Nanobody variants against a bacterial MazF family transcriptional regulator

The target was a MazF family transcriptional regulator from bacteria.

Target sequence: MSQSPRRGDIWITDTGIRVLIISSTVYNEIPSEPTVIVVPVFDTEPDTGFGVDLGENDWAAPGLIASLRKARLTELRRRIGIQALTDVNNMLFRILATPDR

Starting nanobody, numbered sequentially rather than by an antibody scheme: QVQLQESGGGLVQPGGSLRLSCAASGFLFDKDVLSWVRQAPGEGREWVSAIIWIQGAKYYADSVKGRFTIARDNVKNTLYLLMDSLKSDDTAVYYCARAPSILRPDDPDTIWGQGTQVTVSS

Predicted starting complex, target first:
């Protein structure tokens, strides 16, 4: 039996690195979709100033957003709270939303 | 073409310290990921620490948090692993590796050094 990753989950991958699931749980439950959208999670704040503190010494790097095969997820580490997830969303929109002139 | 050369391994007593170095020759890109990966006989590879070369974000495996410190010197193109409070479980060959992405540190295009032996014996 498999359980789809949920938005806001931090998972350990098969190489030991951690990722935050940012794709919606509805998207993640699509059987024919082999990937989820993730942000890598580090032990230290990125030097760029675009890191997000997730608590418990977890730092998200939204600028490194990417797809990742579901099969690489090995262990659910924890789920972040609503405020931390909102902070990640806001940083991602800040990165993406600056208009060209 | 990047080449990696590790040094600094050796025999140490439990509780001791070592500093590993990895000299990189060639060009490193800003998003290149430099890692320390260890493998003991009969065991799988363990990514113990990684750093995004220019951005400086660092990863540590739970097994080494608080004991190991990863660092880089961009001028010398050298990666370091400072290992404190060493335990017998830390005995392994330690490899330096370069991957183009943190999400795939085991990418087939990953460049590996030849390894340096660390032995922690009581």
């Amino acid at each position: 039996m498999s359980q789809s990753p949920r938005r806001g989950d931090i998972w350990i991958t098969d190489t030991g690195i951690r990722v935050l699931i940012i794709s919606s749980t509805v998207y993640n439950e699509i059987p024919s979709e082999p990937t989820v959208i993730v942000v890598p999670v580090f032990d230290t704040e990125p030097d760029t100033g675009f890191g997000v503190d997730l608590g418990e010494n977890d730092w998200a790097a939204p600028g490194l957003i990417a797809s990742l095969r579901k099969a690489r997820l090995t262990e659910l580490r924890r789920r972040i709270g609503i405020q931390a997830l909102t902070d990640v969303n806001n940083m991602l929109f800040r990165i993406l939303a600056t208009p060209d002139r | 073409q990047v080449q990696l050369q590790e040094s600094g391994g050796g025999l140490v007593q439990p509780g001791g310290s070592l500093r590993l170095s990895c000299a990189a020759s060639g060009f490193l890109f800003d998003k290149d990921v430099l890692s320390w990966v260890r493998q003991a006989p009969g065991e799988g590879r363990e990514w113990v620490s990684a750093i995004i070369w220019i951005q400086g974000a660092k990863y540590y495996a739970d097994s080494v948090k608080g004991r190991f410190t990863i660092a880089r010197d961009n001028v010398k193109n050298t990666l370091y692993l400072l290992m404190d409070s060493l335990k017998s479980d830390d005995t392994a060959v330690y490899y330096c590796a370069r991957a183009p992405s943190i999400l795939r540190p085991d990418d087939p295009d990953t460049i590996w050094g030849q390894g340096t032996q660390v032995t922690v014996s009581s």

All structures and outcomes described here were predicted by computation, and none was tested in the laboratory.

The variant p.Tyr59Ile was a poorer predicted binder than the starting design, which remained the reference. In the binder's CDR2, Tyr59 had rested against target Gly16 and Ile17 and formed a hydrogen bond to the Gly16 backbone. Isoleucine kept target Ile17 and reached Phe42 but left Gly16, and binder Trp47 lost contact with target Thr15. A flat ring may have covered this stretch of backbone better than a short, branched side chain.

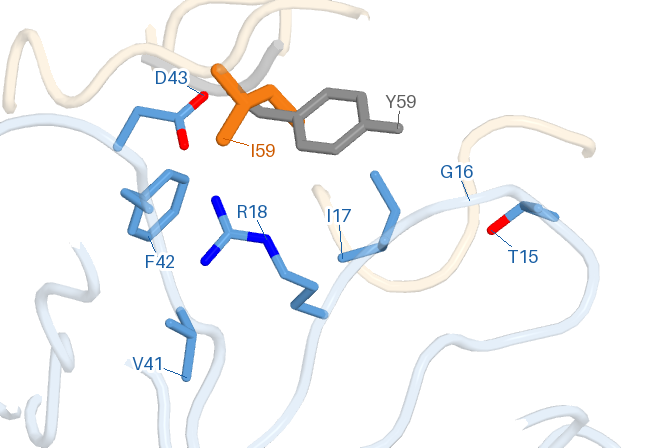
The p.Tyr59Ile substitution near target Gly16, Ile17 and Phe42, with the old side chain gray, the new one orange and target residues blue. Throughout, dashed lines are the polar contacts of just the one model drawn; some don't hold up in repeat predictions, and the text doesn't count them.

With p.Ile52Met + p.Gly56Ile + p.Leu103Gln, predicted affinity fell sharply. In CDR2, Ile52 had touched target Phe42 and Gly56 had grazed target Thr44 and Asp47, while CDR3 Leu103 had lain against target Val38 and Ala66. The variant could not be placed reliably. A polar amide on a nonpolar patch or crowding at position 56 could have been responsible, but the effects were not separable.

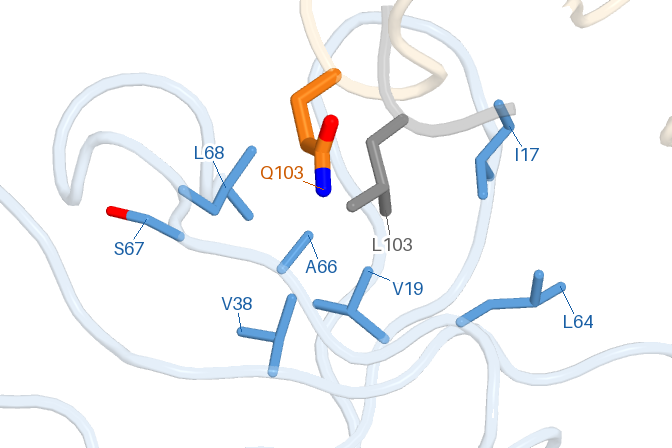
The p.Leu103Gln substitution beside target Val19, Val38, Ala66 and Leu68.

Predicted affinity fell for p.Ala57Leu + p.Lys58Glu + p.Ile102Val. Binder Ala57 had sat against target Phe42 and Pro46, and the backbone of binder Lys58 had hydrogen-bonded to target Asp43 and Thr44. In CDR3, Ile102 had covered target Ile17, Pro40 and Phe42. No dependable binding mode emerged, so extra bulk at 57, a negative charge near target Asp43 and reduced packing at 102 all remained possible causes.

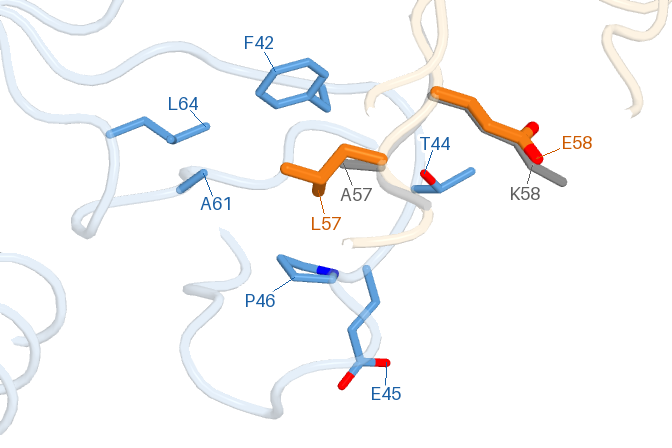
The p.Ala57Leu + p.Lys58Glu substitutions with target Phe42, Thr44, Glu45 and Pro46.

The combination p.Lys31Phe + p.Gln55Lys + p.Lys58Tyr gave a much poorer predicted binder. Lys31 in CDR1 had made no lasting contact, whereas CDR2 Gln55 and Lys58 had paired their backbones with target Asp47 and Asp43, respectively. Such bonds need no particular side chain, but they do depend on loop shape. Because the variant's position on the target was uncertain, any disturbance of that shape could only be conjectured.

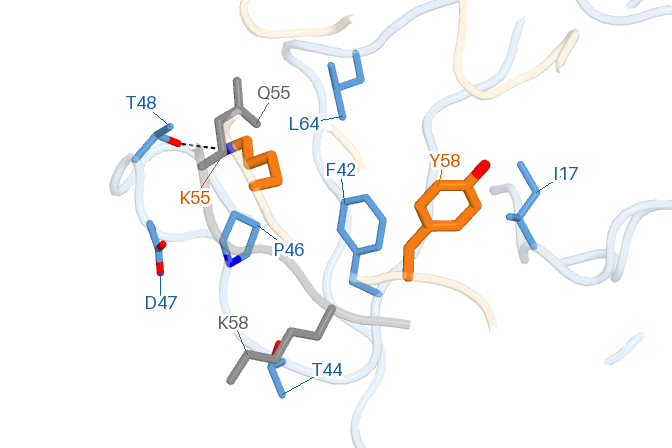
The p.Gln55Lys + p.Lys58Tyr substitutions with target Thr44, Pro46, Asp47 and Thr48.

Predicted affinity rose with p.Gly56Ala + p.Tyr59Phe, and this variant became the reference. Binder Phe59 still lay against target Gly16 and Ile17, though without the tyrosine's hydrogen bond. Ala56, like the glycine before it, only brushed target Thr44 and Asp47, and a salt bridge from framework Arg72 to target Asp47 disappeared. Together with the isoleucine result, this suggested that the ring at 59 mattered more than its hydroxyl, although neither substitution could be credited alone.

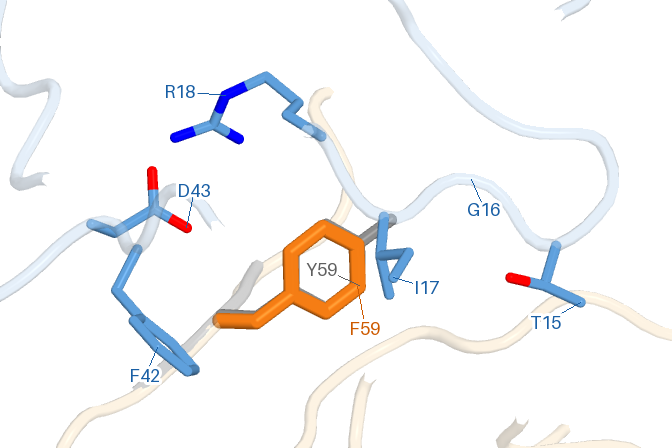
The p.Tyr59Phe substitution beside target Thr15, Gly16 and Ile17.

Made on this new reference, p.Ile52Val + p.Leu103Phe was a poorer predicted binder. Val52 preserved the contact with target Phe42. Binder Leu103 had touched target Val38, Pro40 and Ala66, and phenylalanine extended this to Val19, Val39 and Leu68, while binder Asp106 came away from target Thr15. The wider contact did not bring a net gain, perhaps because the ring displaced CDR3 or because valine filled its site less well.

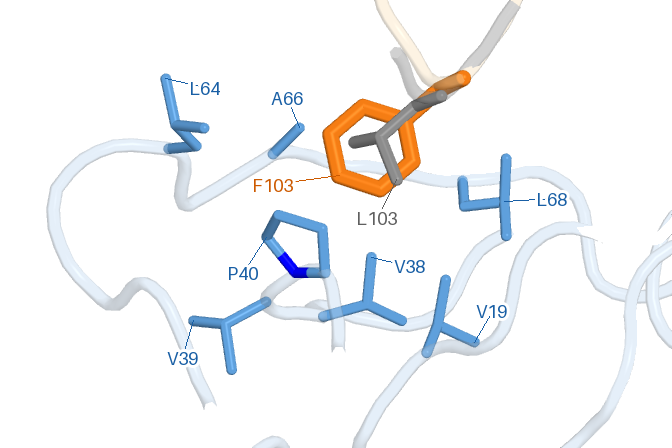
The p.Leu103Phe substitution among target Val19, Val38, Pro40, Ala66 and Leu68.

The single substitution p.Pro100Lys yielded a better predicted binder and was carried forward. Neither proline nor lysine at this CDR3 position made a steady contact with the target. Elsewhere, binder Arg104 ceased to lie close to the like charge of target Arg72. Releasing the proline's backbone constraint may have let the loop settle more favorably, but direct contacts did not explain the gain.

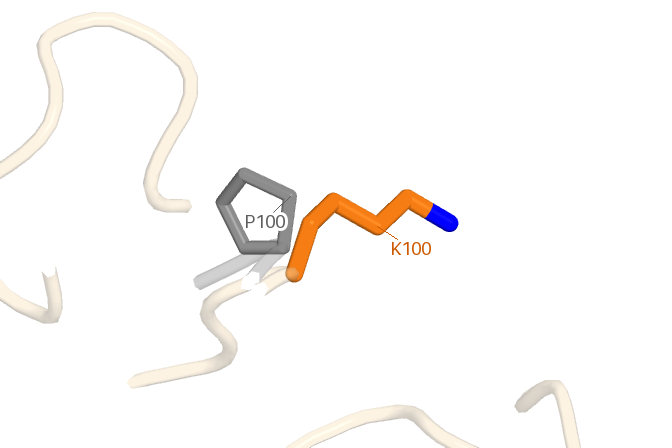
The p.Pro100Lys substitution, with no target residue near enough to be drawn.

With p.Pro105Ser, predicted affinity fell steeply. Pro105 in CDR3 had leaned on target Thr15, and the serine variant had no well-defined placement. Proline offers a nonpolar ring and restricts the backbone, whereas serine is polar and more flexible, so either property may have been needed. Prolines in the same loop were evidently not equally dispensable.

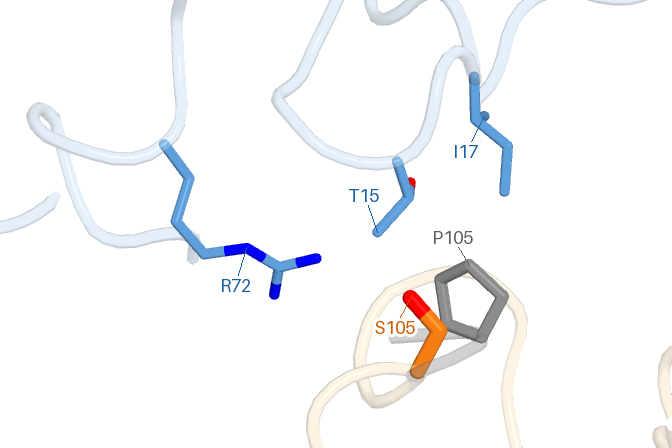
The p.Pro105Ser substitution with target Thr15, Ile17 and Arg72.

The variant p.Ala57Val was a far poorer predicted binder than the reference. Valine met the same target residues as alanine, Phe42 and Pro46, but the backbone hydrogen bond between binder Gln55 and target Asp47 was lost. The site probably had little room beyond a methyl group, so that a branched side chain disturbed the fit of neighboring CDR2 residues.

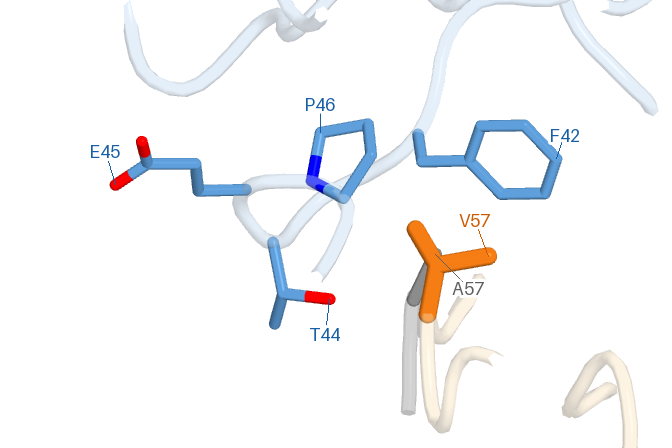
The p.Ala57Val substitution beside target Phe42, Thr44, Glu45 and Pro46.

A large fall in predicted affinity followed p.Ile52Leu + p.Lys58Pro + p.Asp106Ile. In the reference, binder Ile52 touched target Phe42, binder Lys58 paired with the target Asp43 backbone, and CDR3 Asp106 formed a salt bridge with target Arg72. The new contacts could not be established. Proline lacks a backbone amide hydrogen and isoleucine cannot form an ion pair, so either might have removed a polar anchor.

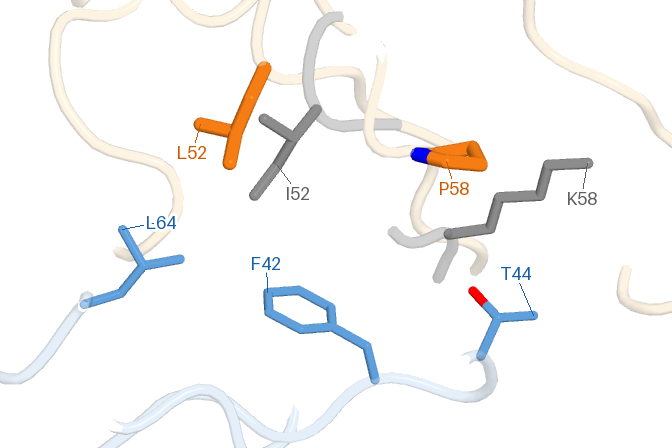
The p.Ile52Leu + p.Lys58Pro substitutions with target Phe42, Thr44 and Leu64.

The variant p.Ile52Met + p.Leu103Val + p.Arg104Thr was a better predicted binder and replaced the reference. The longer Met52 kept target Phe42 and also reached Leu64. Val103 retained target Pro40 but gave up Val38, and binder Ile102 lost target Ile17. Thr104 remained at the fringe, as arginine had been, but carried no positive charge near target Arg72. Added nonpolar contact at 52 and reduced repulsion at 104 were both plausible contributions, though neither was tested alone.

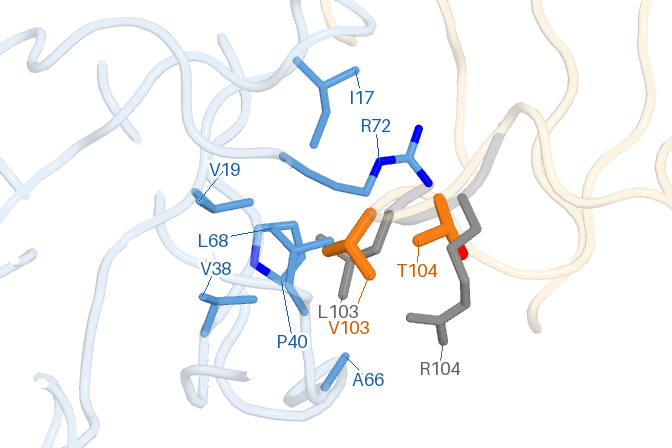
The p.Leu103Val + p.Arg104Thr substitutions with target Val38, Pro40, Leu68 and Arg72.

Predicted affinity fell far below that of the new reference with p.Met52Asp + p.Pro105Ala. Binder Met52 had lain against target Phe42 and Leu64, and binder Pro105 against target Thr15. No trustworthy arrangement was obtained for the variant. Burying a carboxylate between nonpolar side chains is generally costly, but the earlier serine result suggested that losing the proline might also have been enough.

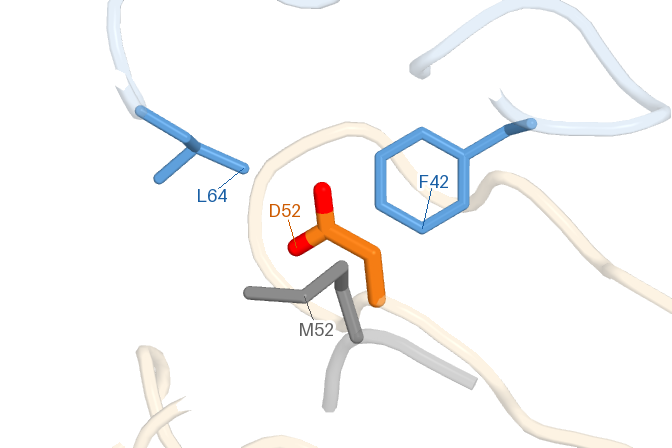
The p.Met52Asp substitution near target Phe42 and Leu64, with the variant laid onto the reference's pose.

When p.Ala57Val was made on the reference containing Met52, predicted affinity again fell sharply. Valine still touched target Phe42 and Pro46. This time binder Met52 lost its contact with target Phe42, while binder Ile102 regained target Ile17. A different CDR2 contact thus gave way in each background, which strengthened the inference that extra bulk at 57 was accommodated at the expense of its neighbors.

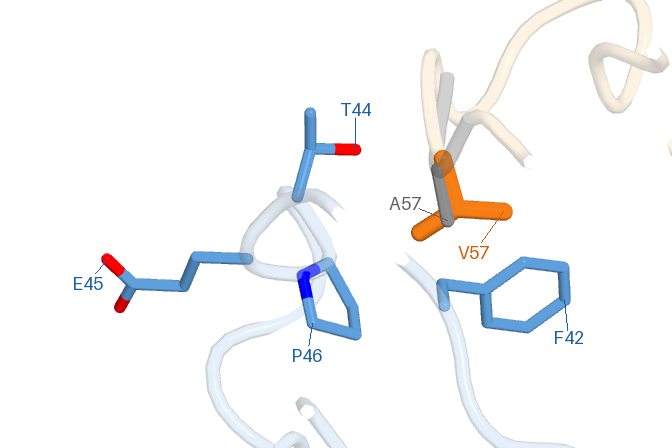
The p.Ala57Val substitution with target Phe42, Thr44 and Pro46.

The substitution p.Ile102Leu produced a much poorer predicted binder. Isoleucine at this CDR3 position had contacted target Pro40 and Phe42. Leucine kept Phe42 but exchanged Pro40 for target Ile17, and binder Asp106 no longer touched target Thr15. Since the two side chains are isomers of similar hydrophobicity, the result pointed to shape, with the branch best placed next to the backbone.

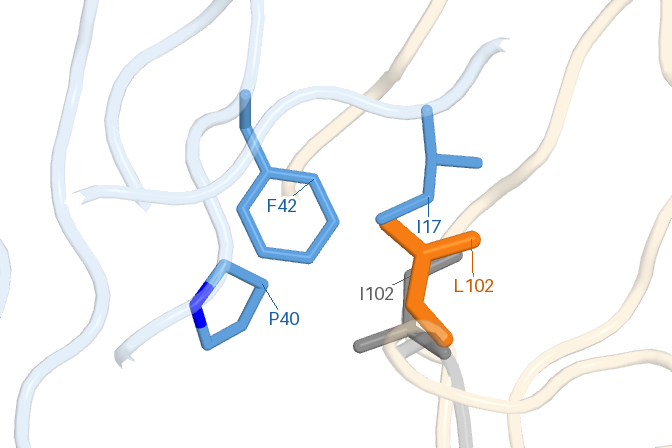
The p.Ile102Leu substitution among target Ile17, Pro40 and Phe42.

For p.Val103Tyr + p.Asp106Glu, predicted affinity fell. Where binder Val103 had touched only target Pro40, tyrosine also met Val19, Val38, Ala66 and Leu68. It hydrogen-bonded to the target Leu64 backbone and, through its own backbone, to target Arg72. Glu106 kept the salt bridge with that arginine but left target Thr15, and binder Ile102 picked up target Ile17. The richer contacts did not account for the decline, although the earlier Phe103 variant had likewise lost the contact between position 106 and target Thr15.

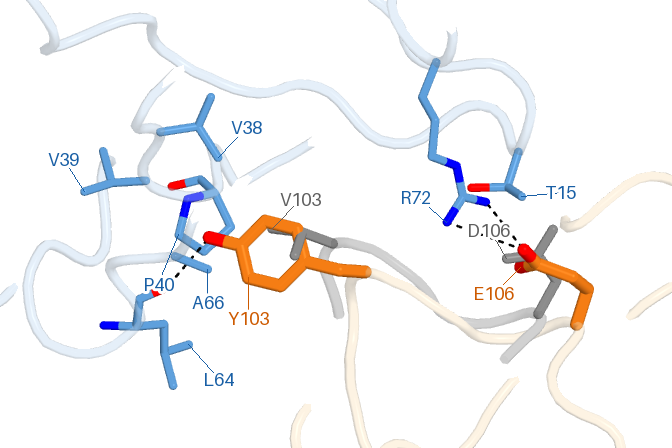
The p.Val103Tyr + p.Asp106Glu substitutions with target Thr15, Val38, Pro40, Leu64 and Arg72.

Combining p.Gln55Glu + p.Ala57Val + p.Val103Phe made a far poorer predicted binder. Binder Gln55 had lain along target Asp47 and Thr48, Ala57 against target Phe42 and Pro46, and Val103 against target Pro40. The modelled complex was too uncertain to show what replaced these contacts. Valine at 57 had twice been damaging alone and may have sufficed, although a glutamate near target Asp47 could have added repulsion.

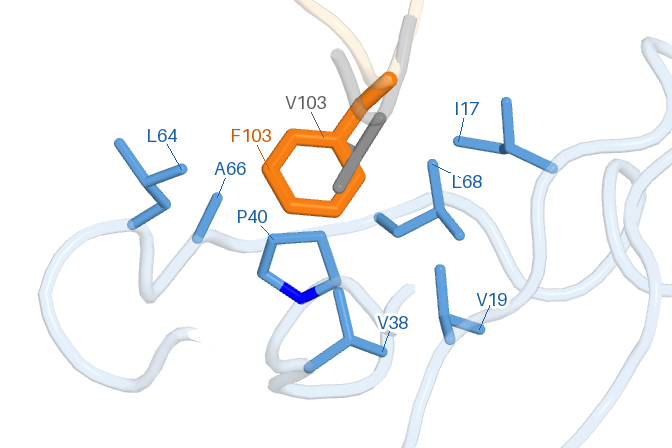
The p.Val103Phe substitution with target Val19, Val38, Pro40 and Ala66.

With p.Met52Ile + p.Gln55Ser + p.Phe59Tyr, predicted affinity fell greatly. The nanobody shifted on the target. Ile52 kept only target Leu64, Ser55 lost the hold on target Asp47 and Thr48, and Tyr59 moved from target Gly16 and Ile17 to Phe42, Pro46 and Leu64. Binder Ala57 left its site, while framework Trp47 met target Ile17 and Phe42 and paired with the Thr15 backbone. Ile52 and Tyr59 had both suited the original binding mode, which cast suspicion on Ser55 without isolating it.

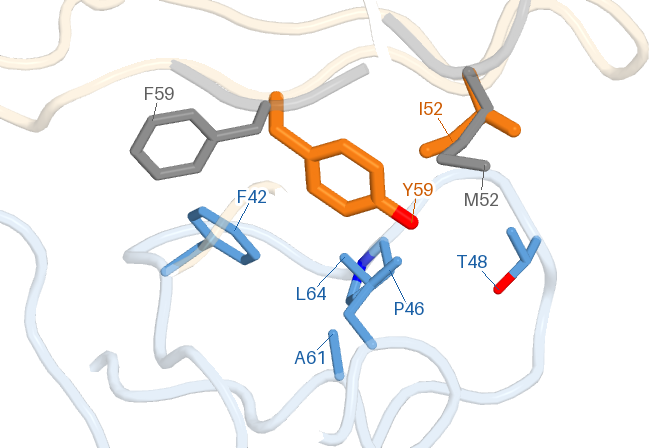
The p.Met52Ile + p.Phe59Tyr substitutions near target Phe42, Pro46 and Leu64, with the old binder laid onto the new pose.

The variant p.Val103Ala was a much poorer predicted binder. Binder Val103 had rested on target Pro40, and with alanine the nanobody found no convincing placement. Although valine's contact looked modest, a lone methyl group was probably too small to engage this nonpolar patch or to support CDR3 against it.

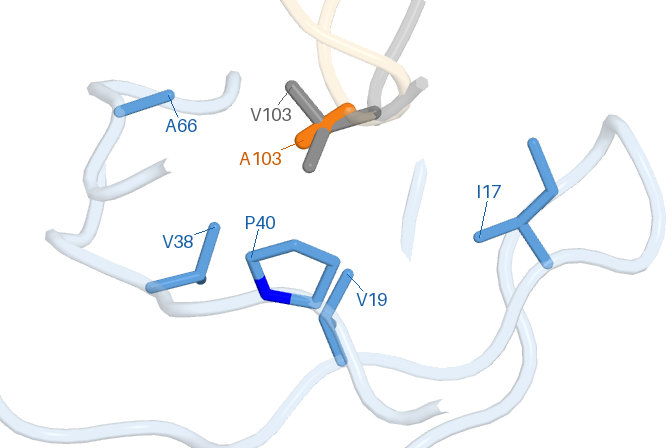
The p.Val103Ala substitution with target Val19, Val38, Pro40 and Ala66.

The best design overall carried p.Ile52Met + p.Gly56Ala + p.Tyr59Phe + p.Pro100Lys + p.Leu103Val + p.Arg104Thr. It was a far better predicted binder than the starting nanobody, and its interface was modelled with moderate confidence.

Final sequence: QVQLQESGGGLVQPGGSLRLSCAASGFLFDKDVLSWVRQAPGEGREWVSAIMWIQAAKFYADSVKGRFTIARDNVKNTLYLLMDSLKSDDTAVYYCARAKSIVTPDDPDTIWGQGTQVTVSS

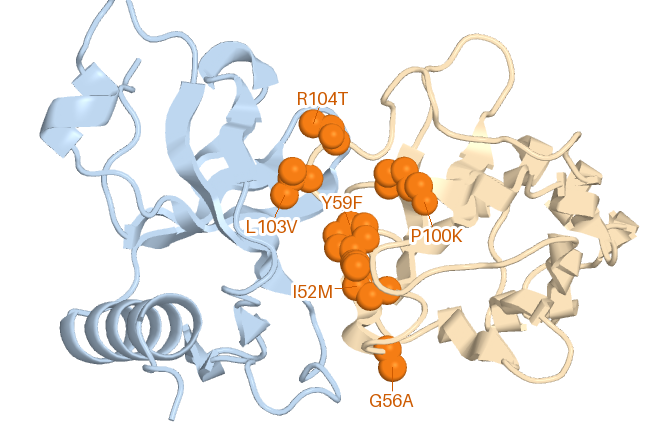
The whole final complex, with the target pale blue, the binder pale orange and the side chains that differ from the start as orange spheres.

The predictions favored a binder that fitted closely around target Pro40 and Phe42 and ran its CDR2 backbone along the target loop from Asp43 to Thr48. In CDR2, this meant a small alanine at 57, an aromatic ring at 59 over target Gly16 and Ile17, and a nonpolar residue at 52, where methionine spanned target Phe42 and Leu64. Binder Gln55 and Lys58 supplied the backbone pairing, and every variant that replaced them fared worse, though always alongside other changes. Framework Trp47, Tyr60, Asp62 and Lys65 added contacts with target Thr15, Asp43 and Arg77 but were never varied.

In CDR3, the predictions favored lysine over proline at 100, isoleucine at 102, a medium aliphatic side chain at 103 and proline at 105. Less directly, they supported a neutral residue at 104 and an aspartate at 106 facing target Arg72. The clearest things to avoid in the binder were valine at 57, isoleucine at 59, leucine at 102, alanine at 103 and serine at 105. A charge at 52 and polar or aromatic residues at 103 appeared only in unfavorable combinations. On this surface, predicted affinity followed side-chain fit more closely than breadth of contact.